User: What is the target, and where does the binder sit?

Reply: It is ribosome-binding factor A from a Parcubacteria group bacterium, possibly just one domain of it. The site is the edge and face of a beta sheet, with the neighbouring helices. The effects described come from structure prediction, so neither structures nor outcomes are measured, and real binding may differ.

User: Here is the target: MSGHRKEKLAELYRRVATEFLQKNISAVDFVLSITNIDLSDKLSRLKIYFSVWPDQKEKDVIKSLEGLKKELRAEVGGRVKTKFVPDIEFILDESEKKRLKIEELLNKQK

And the starting 70-residue minibinder: QYEGFPPYDVIVNLKNGSSRAFRVYAKKIDKKELKLIIKQLGKKSKIDEKDLEKMIDIIIDYFKLKFLNQ

Predicted complex (target, then binder):
Amino acid sequence: MSGHRKEKLAELYRRVATEFLQKNISAVDFVLSITNIDLSDKLSRLKIYFSVWPDQKEKDVIKSLEGLKKELRAEVGGRVKTKFVPDIEFILDESEKKRLKIEELLNKQK
Amino acid sequence: QYEGFPPYDVIVNLKNGSSRAFRVYAKKIDKKELKLIIKQLGKKSKIDEKDLEKMIDIIIDYFKLKFLNQ
């Protein structure tokens, strides 16, 4: 019943998260891409899928994201008026790595 | 450019503290259009044109990896 409202809320969370991370993340010379947002049906859990480039920067970025999780949750709670503030989970999007590895193997077999 | 498909939100931070978020659609990137955007951003912002060029080169390399064999 609330699927349309859930999608609008998820997009609002995406905007808040992007603005917060752009202002607060401290690692340098990297790309952080938010590739997907998944808000649970009960609106209690927000999964933020991300990728980092180059691969050598992943550890630094993951550390920064985990260190910012509490502050991001507080920012979300202050800017988005809902009954419950979702728990935030950052999930590394590994689909790009798998695709590149498969293509690399196929090219070597030629 | 593409509606109904979630865009990538891409954050680029440089060593000198320059930072910019880009809203990028995942399906296609046009190198000529990006070069024009670099010129326009350099004129409208206080971000050094070399920093913008570096950011765009980084984004192009990222998307080459994403669109490899497409």

In the binder's second helix, Leu65 rests against target Trp53 and Leu100, and its backbone hydrogen-bonds to Arg99. Explain what Leu65→Glu does to binding.

Reply: It enhances predicted binding, and this mutant becomes the current lead. Glu65 still lies against Trp53 and adds a hydrogen bond to it, while binder Lys66 trades its salt bridge with target Glu96 for one with Asp55. Glutamate may suit tryptophan because it offers both a carbon stem and a hydrogen-bond acceptor.

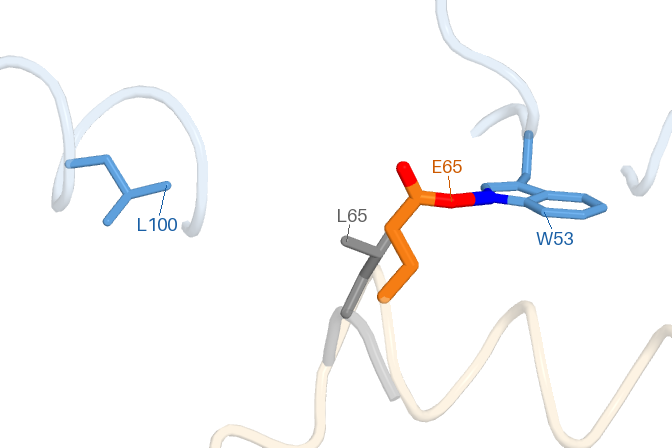
Leu65→Glu near target Trp53 and Leu100, with the old side chain gray, the new one orange and target residues blue. Only one of the repeated predictions is pictured each time, with dashes for its possible hydrogen bonds; the description keeps to bonds found in a majority of the models.

User: Binder Leu14, in the first strand, grazes target Val28, and Glu65 bonds to Trp53. Does Leu14→Met with Glu65→Lys improve binding?

Reply: No, predicted binding is far worse, with no reliable pose. Lysine cannot accept a hydrogen bond from tryptophan, but either substitution could be responsible.

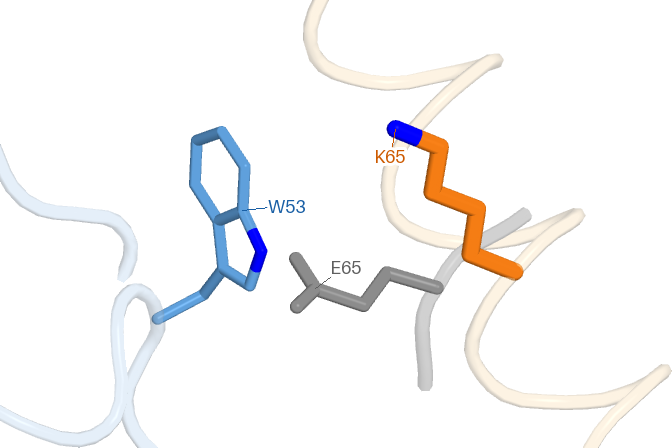
Glu65→Lys beside target Trp53, laid onto the earlier design's pose.

User: Binder Lys66 touches target Trp53, hydrogen-bonds to the Val52 backbone and forms salt bridges with Asp55 and Glu58. Is binding lower or higher after Lys66→Tyr?

Reply: Lower, in the prediction, and the placement becomes uncertain. Tyrosine cannot form those salt bridges, which may matter in this particular design.

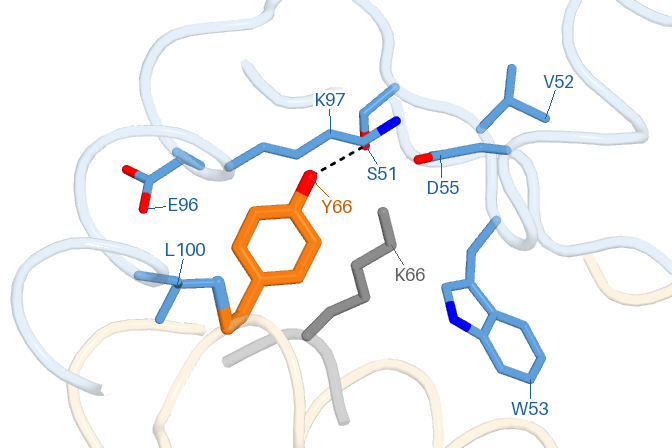
Lys66→Tyr among target Val52, Trp53, Asp55 and Glu96.

User: Asn13, in the binder's first strand, hydrogen-bonds to the backbone of target Ile25 and Ala27, while Glu65 holds Trp53. How would Asn13→Pro with Glu65→Lys change engagement?

Reply: It weakens predicted engagement, leaving no dependable pose. Proline lacks the backbone NH used in strand pairing, though its effect cannot be separated from lysine's.

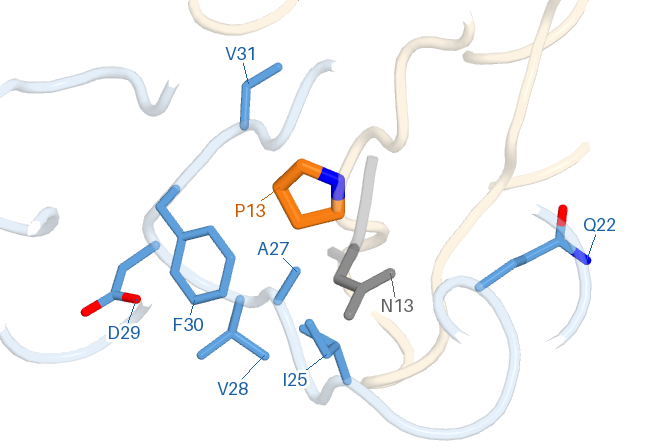
Asn13→Pro near target Ile25, Ala27 and Asp29.

User: Binder Val10 brushes the target strand from Val31 to Ser33, and Asp61 lies against Trp53. What would you expect from Val10→Tyr with Asp61→Met?

Reply: Expect much weaker binding, as the model finds no convincing arrangement. Both side chains grow, so crowding is possible at either position.

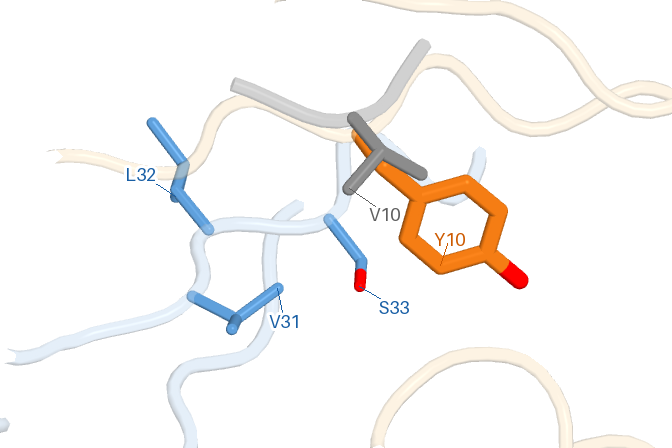
Val10→Tyr beside target Val31, Leu32 and Ser33.

User: In the binder's opening loop, Tyr2 has no steady contact, and the Pro7 backbone hydrogen-bonds to target Arg14. Would Tyr2→Arg with Pro7→Asp bind weaker than the current lead, or stronger?

Reply: Far weaker, by prediction, with no trustworthy pose. The known contacts do not explain why.

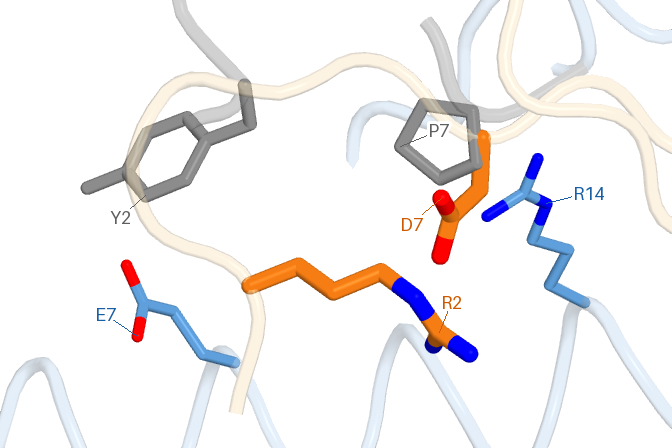
Pro7→Asp and Tyr2→Arg, with target Glu7 and Arg14.

User: Binder Asn13 bonds to the target loop at Ile25 and Ala27, and Asp61 touches Trp53. Explain what Asn13→Val with Asp61→Ala does.

Reply: It enhances predicted binding, and both substitutions enter the current lead. Val13 nestles against target Val28 and Phe30 and pairs its backbone with Asp29 and Phe30. Binder Leu14 also pairs with Asp29, while Ala61 only skims Trp53. Valine's preference for strands plausibly helps extend the shared sheet, though alanine may contribute too.

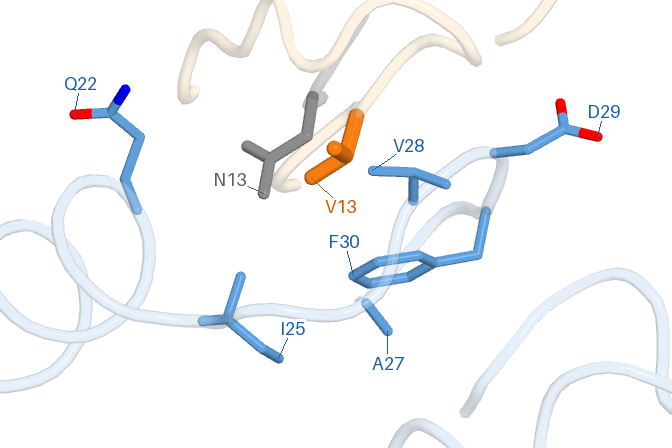
Asn13→Val near target Val28, Asp29 and Phe30.

User: Binder Lys15 leans on target Asp29. Tyr62, in the second helix, covers Val31, Ser33 and Trp53 and hydrogen-bonds to Ser33 and Ser51. Does Lys15→His with Tyr62→Lys improve binding?

Reply: No, computed binding is much worse, and the pose is unresolved. The pair removes a positive charge beside Asp29 and a ring from the sheet face, and this mutant cannot tell those losses apart.

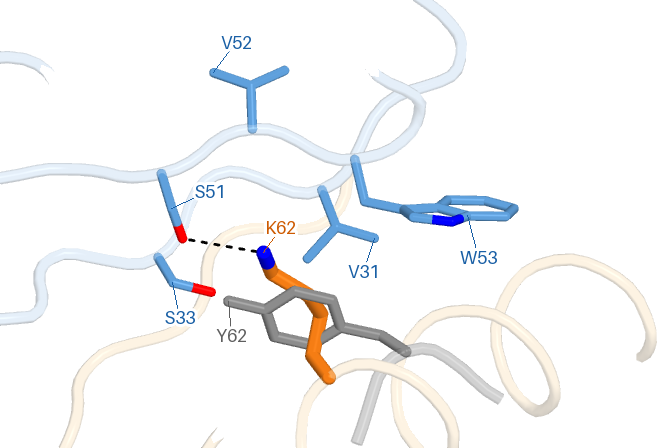
Tyr62→Lys among target Val31, Ser33, Ser51 and Trp53.

User: Ile58, in the same binder helix, contacts target Trp53. Is binding lower or higher after Ile58→Met?

Reply: It is predicted to be higher, so Met58 joins the current lead. It keeps Trp53 and also reaches Asp29, Phe30 and Val31, while binder Val12 settles against Val31. The longer, flexible side chain probably fills the space between helix and sheet better.

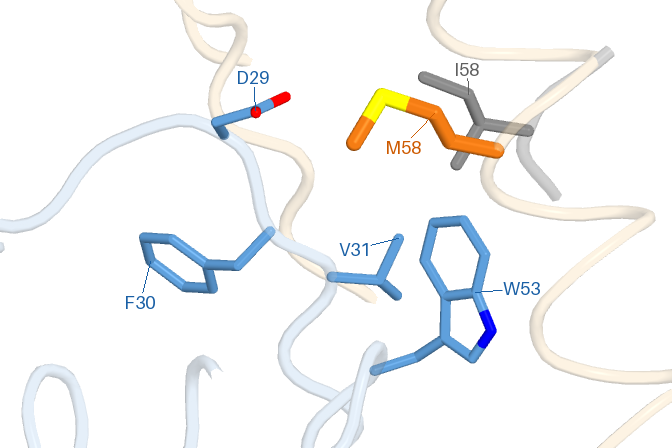
Ile58→Met against target Asp29, Phe30, Val31 and Trp53.

User: Arg20, in the binder's second strand, grazes target Gln22, and Ile59 grazes Val31. How would Arg20→Leu with Ile59→Val change engagement?

Reply: It strengthens modelled engagement, and the current lead takes both. The new residues remain just as peripheral. Binder Tyr8 regains a contact with target Thr35, and Ser19 loses a bond to the Gln22 backbone, but these shifts offer no clear explanation.

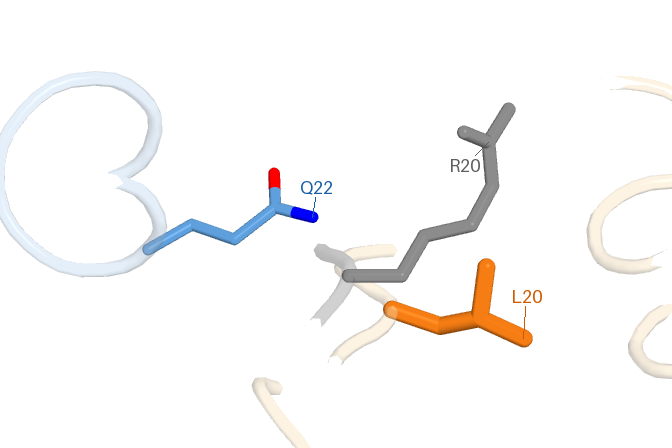
Arg20→Leu near target Gln22.

User: Binder Tyr62 spans target Val31, Ser33, Ser51 and Trp53, while Lys66 now only brushes Ser51, Glu96 and Arg99. What would you expect from Tyr62→Lys with Lys66→Tyr?

Reply: Expect roughly unchanged binding, so the current lead stays. Lys62 keeps Val31, Trp53 and the Ser51 hydrogen bond, and forms a salt bridge with Glu96, which Tyr66 also touches. These gains may offset binder Glu65 losing Trp53. Lys66 had already given up its earlier salt bridges, perhaps making it easier to replace.

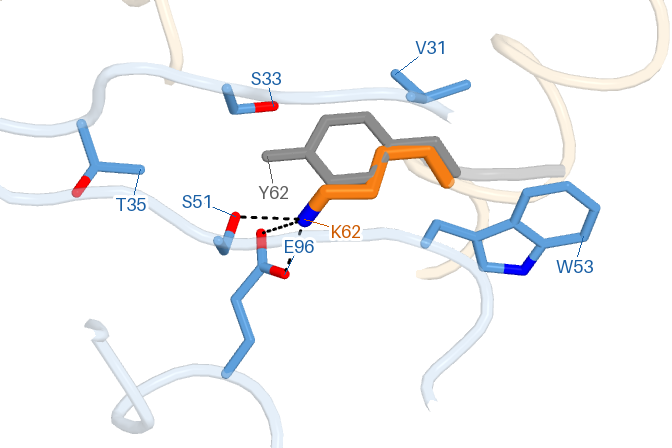
Tyr62→Lys among target Val31, Ser51, Trp53 and Glu96.

User: Binder Pro7 bonds through its backbone to target Arg14, and Tyr62 lies across the sheet face. Would Pro7→Met with Tyr62→Lys bind weaker or stronger?

Reply: Probably neither; the prediction is roughly equal, and neither is kept. Met7 retains the backbone bond and also leans on Arg14. Lys62 lies along Val31, Ser51, Val52 and Trp53 and bonds to Ser51, while binder Glu65 again loses Trp53. Lysine's long stem seems able to stand in for the ring, which casts suspicion on Lys15→His in the earlier pair, although the background differed.

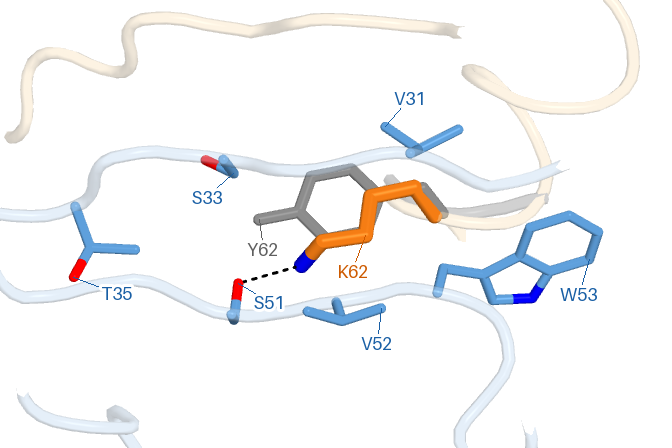
Tyr62→Lys beside target Val31, Ser51, Val52 and Trp53.

User: Binder Val13 sits against target Val28 and Phe30 and pairs with that strand, while Lys66 makes only glancing contacts. Explain what Val13→Asn with Lys66→Leu does.

Reply: It greatly impairs predicted binding. Asn13 bonds to the backbone of Gln22 and Asp29 but loses the nonpolar contacts, and binder Leu14 stops pairing with Asp29. Leu66 touches Glu96. This fits a preference for valine at 13, though leucine may share the blame.

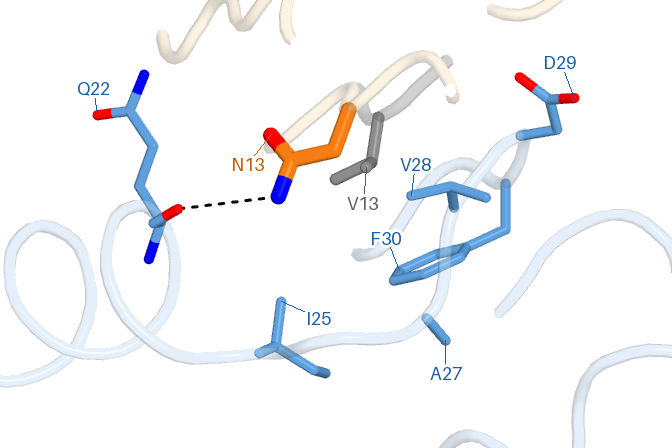
Val13→Asn near target Gln22, Val28, Asp29 and Phe30.

User: Binder Val10 lightly touches target Val31, Leu32 and Ser33. Does Val10→Ile improve binding?

Reply: No, it is roughly neutral in the model and is not adopted. Ile10 makes firmer contact with Ser33, but extra carbon against a small polar residue probably adds little.

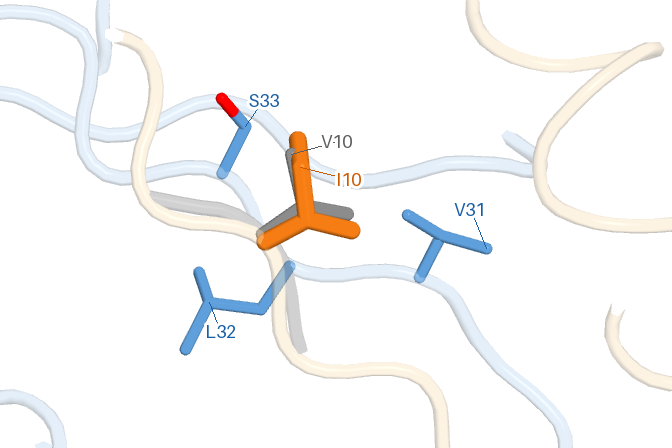
Val10→Ile beside target Val31, Leu32 and Ser33.

User: Binder Val59 skims target Val31, and Glu65 bonds to Trp53 while lying near the like-charged Asp55. Is binding lower or higher after Val59→Leu with Glu65→Asp?

Reply: Lower, as computed. Leu59 presses on Val31, and Asp65 touches Trp53 without the hydrogen bond. Binder Leu14 also loses its pairing with Asp29, and Tyr62 its packing against Ser33. Aspartate may be too short, or leucine may nudge the helix.

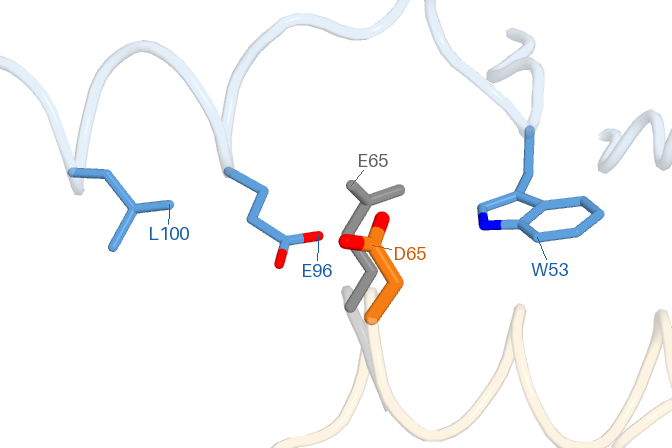
Glu65→Asp near target Trp53, Glu96 and Leu100.

User: Binder Tyr2 brushes target Asn36, and Leu14 pairs its backbone with Asp29. How would Tyr2→Phe with Leu14→Val change engagement?

Reply: It leaves predicted engagement about the same, so the current lead stands. Phe2 has no lasting contact, and Val14 only grazes Val28 and Asp29. Binder Asp9 regains a hydrogen bond to target Thr18, perhaps making up for the lost pairing.

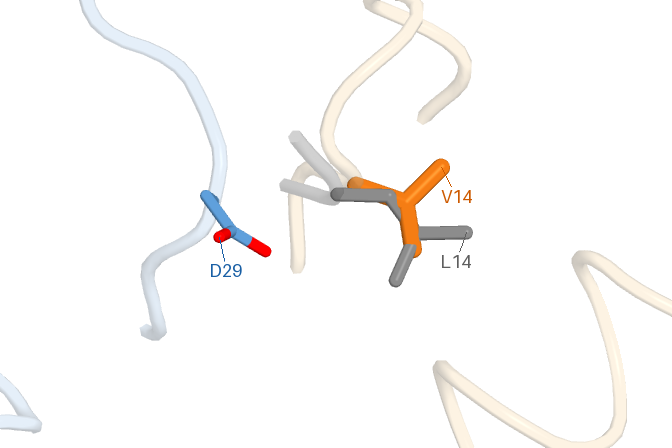
Leu14→Val beside target Asp29.

User: Binder Met58 reaches target Asp29, Phe30, Val31 and Trp53, and Glu65 bonds to Trp53. What would you expect from Met58→Gly with Glu65→Gly?

Reply: Expect weaker binding. Both glycines make only faint contact with Trp53, and Gly58 with Val31. Lost packing and a floppier helix are both plausible causes.

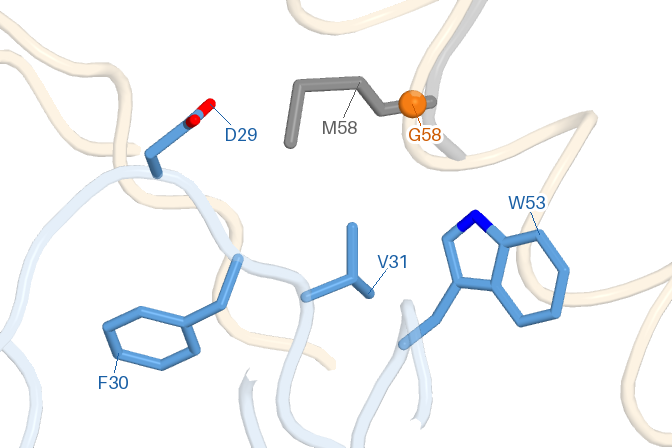
Met58→Gly near target Asp29, Phe30, Val31 and Trp53.

User: Which design comes out best?

Reply: The one carrying Asn13→Val, Arg20→Leu, Ile58→Met, Ile59→Val, Asp61→Ala and Leu65→Glu. It is predicted to bind far better than the start, with a confidently modelled interface.

Its sequence is: QYEGFPPYDVIVVLKNGSSLAFRVYAKKIDKKELKLIIKQLGKKSKIDEKDLEKMIDMVIAYFKEKFLNQ

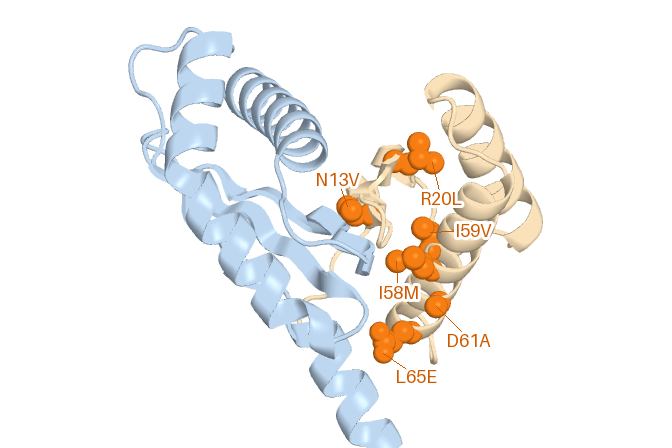
The final complex, with the target pale blue, the binder pale orange and side chains that differ from the start as orange spheres.

User: What does this target want from a binder?

Reply: The predictions favor a strand that pairs with the target's sheet edge from Asp29 to Ile34. Along it, binder Asp9 forms a salt bridge with target Arg14, Ile11 fits against Thr18, Leu21, Gln22 and Leu32, and the small, nonpolar Val13 meets Val28 and Phe30.

They also favor a helix covering target Val31 and Trp53, with flexible methionine at binder position 58, tyrosine at 62 (lysine is tolerated in some combinations) and glutamate at 65. Of these, Met58 and Glu65 have support from single substitutions.

The predictions discourage proline or asparagine at 13, lysine or aspartate at 65, glycines at 58 and 65, and bulky residues at 10 and 61 together. Each of those warnings comes from paired substitutions, so the individual culprits remain uncertain.